Interviewer: A loop phenylalanine, flanked by a histidine and an aspartate, is the landmark of this site on our target, a Zn-dependent hydrolase. Facing it is a 72-residue minibinder.

The target sequence is: MIKEMLKKIEWLGHDGFRIKSSLTLYFDPYQIKPGPAADFIFISHPHFDHCSPEDIDKIKEEDTIIVTEEESAKKLSGRIEVMKPGDEKVFKDIKVKAVSAYNIGKTFHTKEKGWLGFVVEVEGVRIYHAGDTDFIPEMEEIRADIAFLPVSGTYVMTADEAVKAALTIKPQIAIPMHYGAIVGTETDADRFAKALEGKIEVVILPKEDK

The starting binder is: MTEEQREEILKQYKALEELFKERENLKKEVREAIEAGGGEEALEKTRRLNYNYRMIVQTFEKFLELVEESIQ

Computed backbone of the complex, before any changes:
Amino acid sequence: MIKEMLKKIEWLGHDGFRIKSSLTLYFDPYQIKPGPAADFIFISHPHFDHCSPEDIDKIKEEDTIIVTEEESAKKLSGRIEVMKPGDEKVFKDIKVKAVSAYNIGKTFHTKEKGWLGFVVEVEGVRIYHAGDTDFIPEMEEIRADIAFLPVSGTYVMTADEAVKAALTIKPQIAIPMHYGAIVGTETDADRFAKALEGKIEVVILPKEDK
Amino acid sequence: MTEEQREEILKQYKALEELFKERENLKKEVREAIEAGGGEEALEKTRRLNYNYRMIVQTFEKFLELVEESIQ
């Protein structure tokens, strides 16, 4: 079940993901090519590299539901569901939990902003997209089968901090993100994978260009 | 200007100060990478500097928006 879901997950670069399951889900589409129409688009926070109206327009249709926080919602149009950390909603065939994503001791992503990570359950698999975050206490309560974790250290966790996050969440599969496009390099992902060898399966996805 | 407005403006100002300090460090790193032969290292440092500039612009736009609201 989890390995079958992994085959449906495509990394679009940076924090961008597409899941082509019974529903088509996008997370933080940024600098993407036109692709399959979205059933859901999840937007973690309003920064330019996560909330891109231009990129959303490439995959949004009339019945697409955008799930995001209050500030990003003001920049977007269409069918928007606003969530705050701690909120849970069931949409037809998926369950969505909004969780906190924030920095500790930095001003770029403050906790008071209410910016998000998401836990989405689709086809019985729980998928955690951490958003832009440090290693935060709330991660002790996150339950996920697959986790997308930032590793670049630029306004997000370093690879070493992301290792601690993975060991706290204990997903079956961890996928590094937030590297190789705007900031961060493949070395960040490799360091993350090496440190988790024998502990948590790390899958480094290739960037999907379609 | 309300106290909440003042606090939010000050938060943006502080974020800008941190971004400008980071900018100066990143400019030094770019110069050093170029002097050391350029190549992939210099390109990577330049991308990080560009990201910093993008964050400065977005943060500054938010700062200006808040100031405009507070004076009317």

How do the two meet?

Designer: All structures and shifts in binding here are computed, and none has been checked by measurement. That phenylalanine is the target's F48. The binder's second helix lies across it and the neighbouring loops, while the first helix meets target T107 and F108. Both helices reach target Y155.

Interviewer: Which way does binding move with Y51I, in the second helix?

Designer: Downward, by prediction. The binder's Y51 nestles among target F48, D49, T154, Y155, I182 and V183, and hydrogen-bonds to D49. Isoleucine keeps the hydrophobicity but lacks the reach, ring and hydroxyl, which may be the trouble. The mutant cannot be placed reliably on the target, so the start remains the running best.

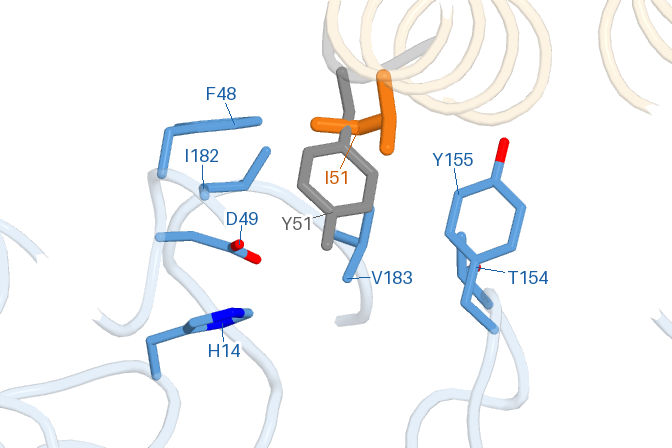
Y51I among target F48, D49, Y155 and I182, with the old side chain gray, the new one orange and target residues blue. Each close-up shows one of several predicted models, with close polar atoms joined by dashes; some don't hold up in repeat predictions, and the text doesn't count them.

Interviewer: What would Y51K do to target engagement?

Designer: Weaker engagement is predicted, so the tyrosine stays. Lysine has length, but it would bring a flexible, positively charged chain into largely nonpolar surroundings that a flat ring seems to suit. That is an inference, since no dependable bound structure emerges.

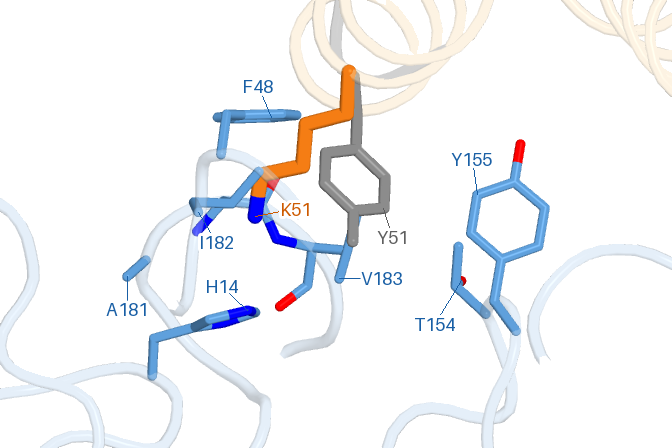
Y51K overlaid on the earlier pose, near target F48, Y155, I182 and V183.

Interviewer: Does R54V weaken or strengthen binding?

Designer: It is expected to weaken it, and is dropped. R54, on the binder's second helix, rests against target F48. Arginine can lie along an aromatic face, whereas valine is probably too short and is less comfortable in a helix. Where the valine ends up is uncertain.

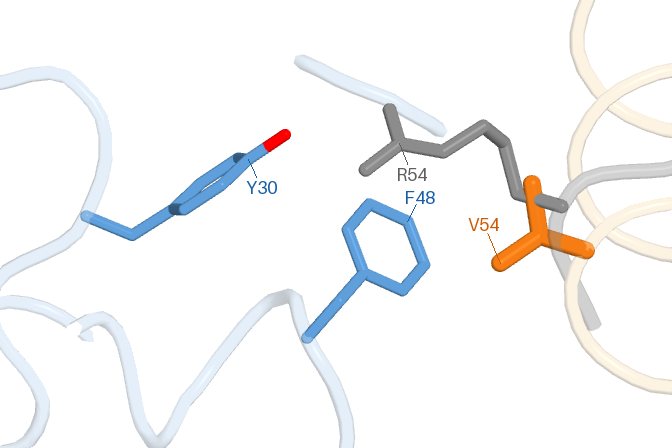
R54V beside target Y30 and F48.

Interviewer: How does E18Y, in the first helix, affect complex formation?

Designer: Complex formation is predicted to be disfavoured, so the binder keeps E18. That glutamate both leans on target T107 and hydrogen-bonds to it. A bulky ring may be a poor substitute beside this small polar partner, though the mutant's placement is too doubtful to tell.

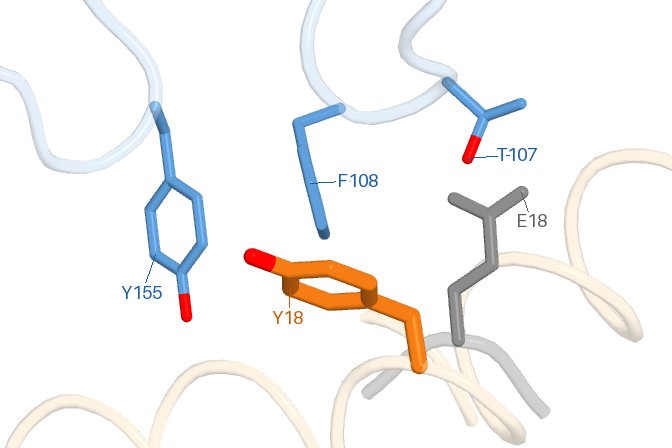
E18Y with target T107, F108 and Y155.

Interviewer: In which direction does R47E take binding?

Designer: Computed binding deteriorates, and the edit is left behind. R47, in the binder's second helix, only grazes target I182, and the mutant has no trustworthy pose, so the contacts don't explain this. Reversing the charge could matter at longer range.

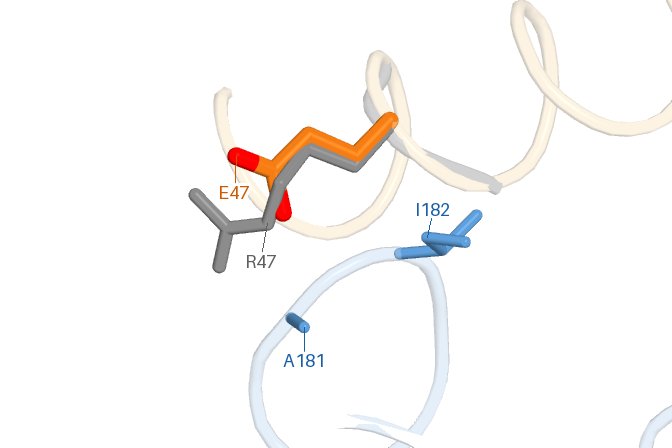
R47E superimposed on the earlier pose, beside target A181 and I182.

Interviewer: What follows for engagement from E18R+Y51R?

Designer: Probably weaker engagement, the prediction says. The binder gives up both the glutamate that bonds to target T107 and the tyrosine that bonds to target D49. Arginine could in principle pair with an aspartate, but no reliable structure supports that here. The two effects can't be separated, and neither edit is kept.

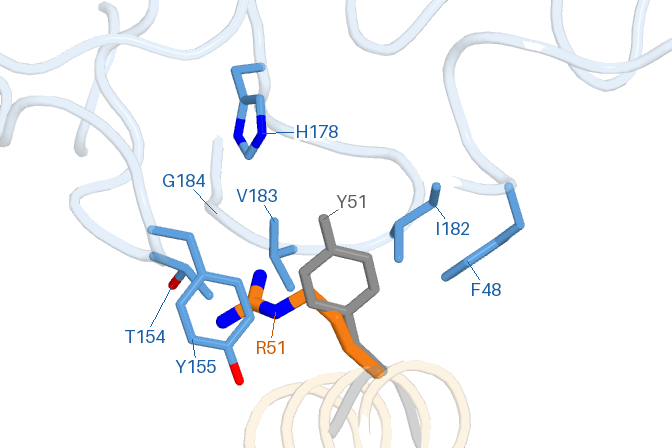
Y51R laid onto the earlier pose, among target F48, Y155, H178 and I182.

Interviewer: Is binding stronger or weaker with A15L+R54Y?

Designer: Weaker, as modelled, so the start is still the running best. A15, in the binder's first helix, just brushes target T107, and binder R54 lies against target F48. Leucine adds bulk and tyrosine offers a ring for stacking, but their contacts are unresolved. Either edit, or both, could be responsible.

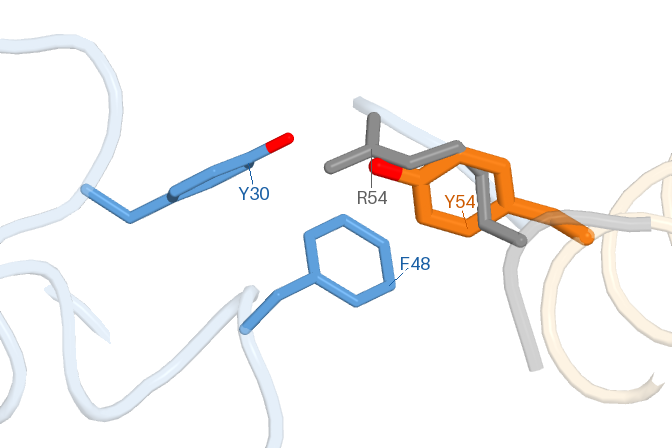
R54Y next to target Y30 and F48.

Interviewer: What is the outlook for the complex with Q58W, in the second helix?

Designer: Its formation is predicted to be strongly favoured, and this mutant becomes the running best. The binder's glutamine hydrogen-bonds to the target backbone at P46 and F48 and rests on H47. Tryptophan retains the bond to P46 and spreads across target P46, H47, F48 and W115.

The backbone bond to target F48 goes, as does a hydrogen bond from binder R48 to target T154. The broad indole apparently more than repays both, covering a cluster of rings while still offering an NH as a donor.

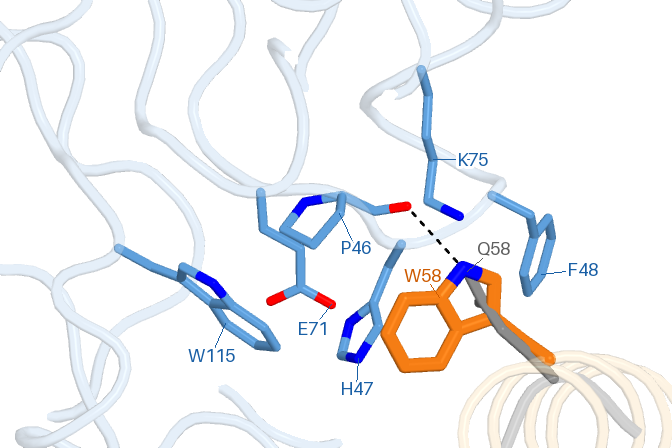
Q58W with target P46, H47, F48 and W115.

Interviewer: With that carried forward, which way does M55S move binding?

Designer: Sharply downward in the prediction, so methionine is retained. In the running best, M55 on the second helix fits against target H47, F48 and Y155. Serine only skims the latter two. Replacing a long, pliable, nonpolar chain with a short polar one likely leaves a gap between those rings.

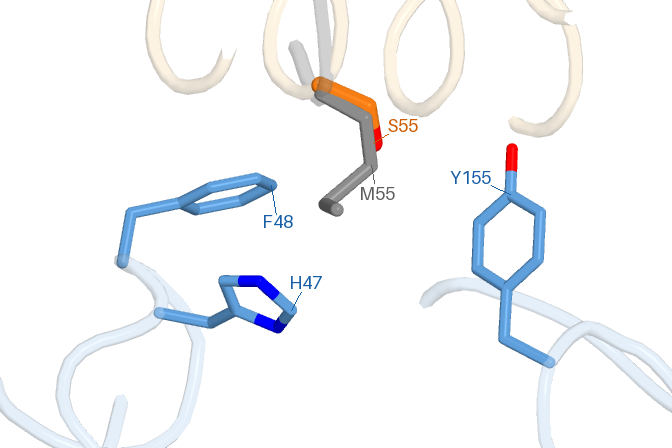
M55S amid target H47, F48 and Y155.

Interviewer: What consequence does K14R have for engagement?

Designer: Essentially none is predicted. Neither lysine nor arginine at this position on the binder's first helix makes lasting contact with the target, and the charge is conserved, which fits a neutral result. The running best is unchanged.

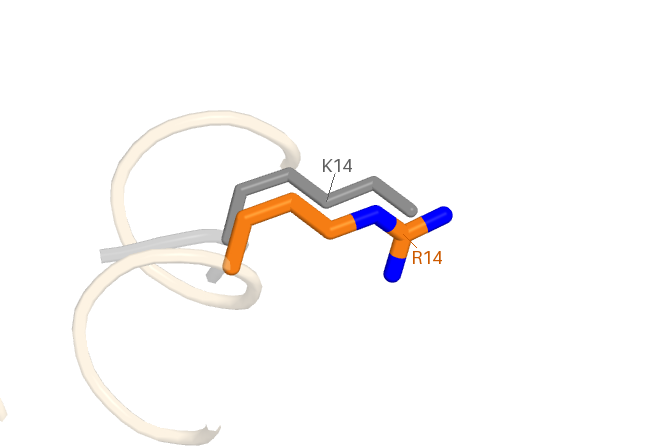
K14R on the binder, with no target residue near enough to draw.

Interviewer: Does Y51E strengthen or weaken binding?

Designer: It greatly weakens predicted binding and is set aside. No convincing pose replaces the tyrosine's packing and its hydrogen bond to target D49. A plausible reading is that glutamate removes the ring while putting a negative charge near that aspartate and the target's nonpolar I182 and V183.

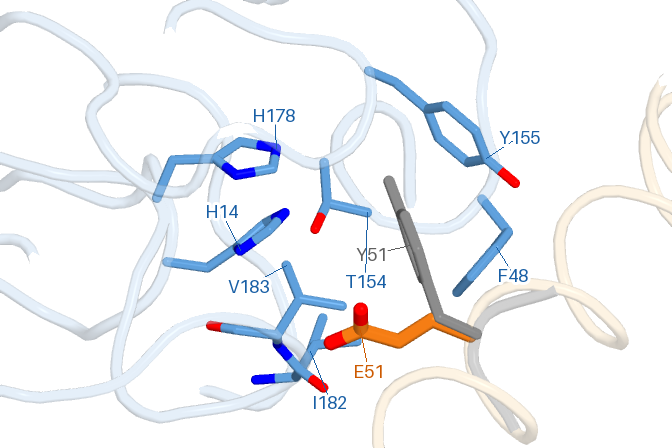
Y51E mapped onto the earlier pose, near target F48, Y155, I182 and V183.

Interviewer: How does complex formation fare with Y51V?

Designer: It is predicted to be disfavoured, so binder Y51 stays. Valine still meets target I182 and V183, but no longer F48, D49, T154 or Y155, and the hydrogen bond is gone. Elsewhere, binder E44 loses its contact with target T185, and binder W58 its contact with target F48. This suggests that the tyrosine bridges the loops and helps seat the rest of its helix.

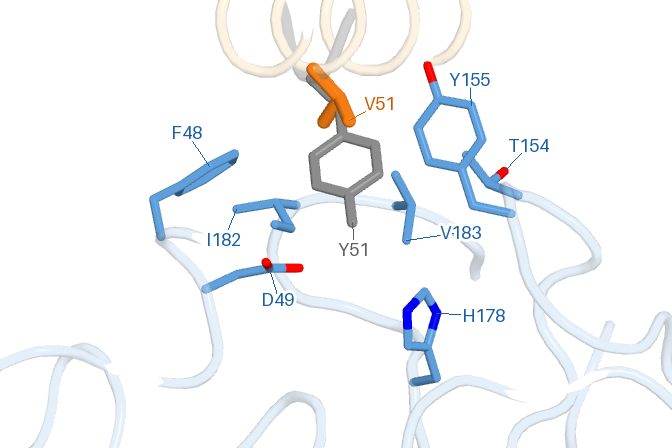
Y51V with target F48, D49, Y155, I182 and V183.

Interviewer: Where does binding go with A15T+E18N?

Designer: Steeply downward, by computation, and neither edit is carried on. Both positions face target T107, which binder A15 touches lightly and binder E18 more fully. Threonine adds a branched polar group, while asparagine shortens the side chain and removes its charge. With the edits paired and the bound arrangement unclear, I can't assign the loss to either.

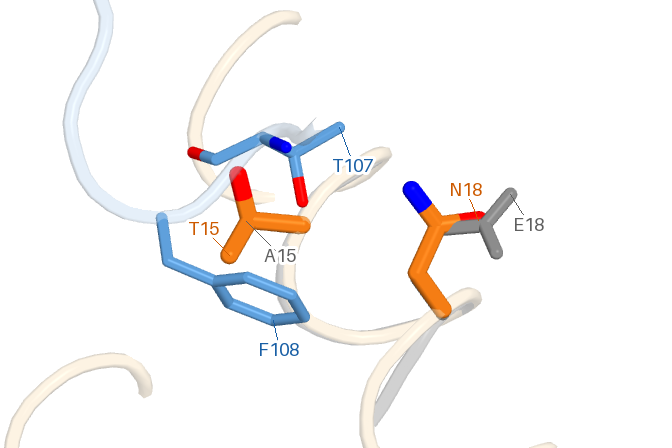
A15T+E18N overlaid on the earlier pose, beside target T107 and F108.

Interviewer: What do you expect for engagement from A15V?

Designer: Stronger engagement is predicted, making this the running best. Where alanine scarcely reaches target T107, valine sits against it, and its extra methyl groups probably fill a small space there. Leucine and threonine at this position appear only alongside other edits, so we can't say that valine alone would fit.

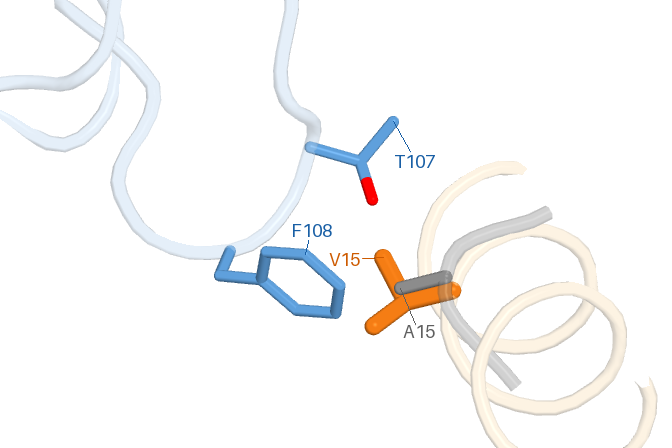
A15V facing target T107 and F108.

Interviewer: Does R48A+W58Q tighten or loosen binding?

Designer: It loosens modelled binding a great deal, so the running best stands. Binder R48, on the second helix, lies against target T154, whereas alanine only grazes target I182 and V183. Glutamine at binder position 58 bonds to the target backbone at P46 and F48, but its packing shrinks to H47.

Binder E22 also loses its hydrogen bond and packing with target Y155, and binder Y51 comes away from target T154. Given Q58W, removing the indole likely contributes, but the share due to R48A is unknown.

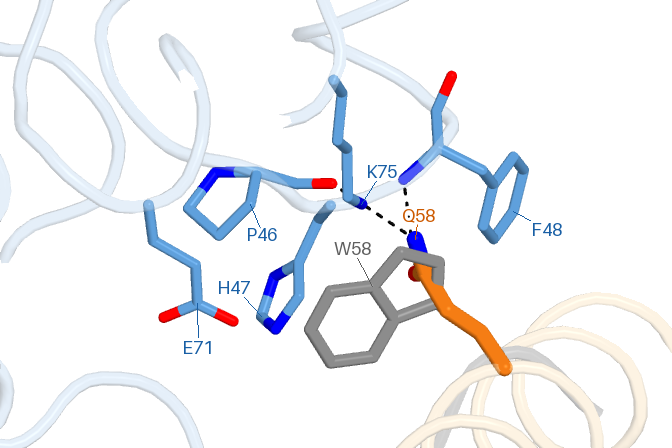
W58Q near target P46, H47 and F48.

Interviewer: What happens to complex formation with E22D+G38N?

Designer: It is predicted to be favoured, and both edits join the running best. On the binder's first helix, D22 preserves the glutamate's hydrogen bond and packing with target Y155. Binder position 38 lies in a loop and has no persistent target contact before or after.

Binder L19 now rests against target Y155, binder N52 hydrogen-bonds to it, and binder E18 bonds to the backbone of target T107, although binder R48 stops packing against target T154. The shorter aspartate may let the helices settle closer around that tyrosine, but no mutant isolates either edit.

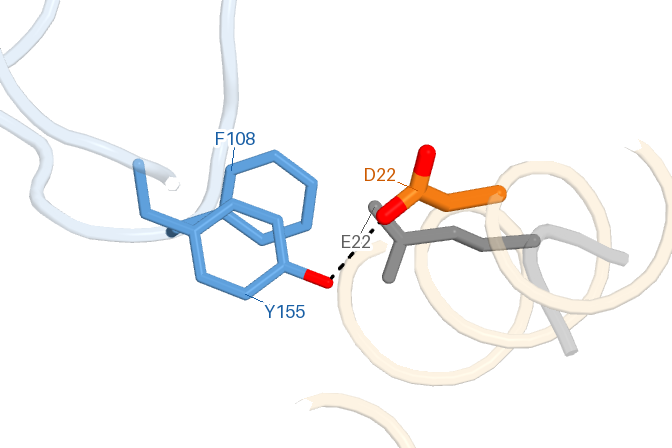
E22D beside target F108 and Y155.

Interviewer: Which design ranks highest overall?

Designer: The one carrying A15V+E22D+G38N+Q58W. It is predicted to bind far better than the start, and its interface is modelled with confidence.

Its sequence is: MTEEQREEILKQYKVLEELFKDRENLKKEVREAIEAGNGEEALEKTRRLNYNYRMIVWTFEKFLELVEESIQ

Around the central contacts, binder E8 and K62 form salt bridges with target K113 and E71 respectively. Binder R54 hydrogen-bonds to target Y30, and binder R48 to target T154. Binder E44 rests on target T185 but lies near the like charge of target D188, a possible source of repulsion.

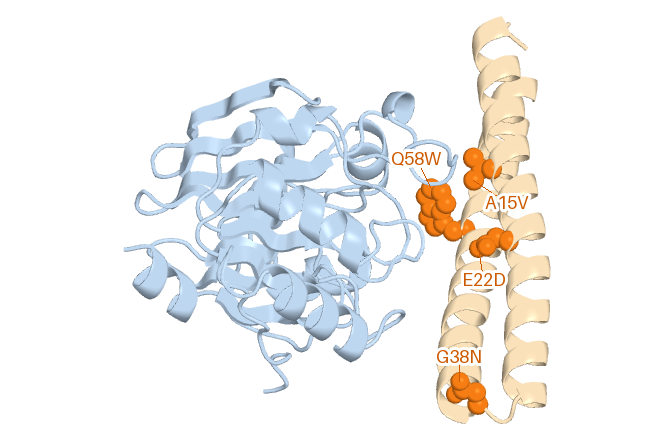
The whole final complex, with the target pale blue, the binder pale orange and side chains that differ from the start as orange spheres.

Interviewer: So what does this target want from a binder?

Designer: The predictions favour large side chains along the binder's second helix, fitted against the target's ring-rich loops. That means tyrosine at 51 to span the site and bond to target D49, methionine at 55 against target H47, and tryptophan at 58 to cover target P46, H47 and F48 while bonding to the backbone. Arginine is preferred to valine at 54, and to glutamate at 47.

On the first helix they favour more modest side chains: valine at 15 and glutamate at 18 against target T107, and an acid at 22 bonding to target Y155, with aspartate supported only in company with G38N. They argue against aliphatic or charged replacements at binder position 51, a small polar residue at 55, tyrosine at 18, and trading the indole at 58 for glutamine's extra hydrogen bond.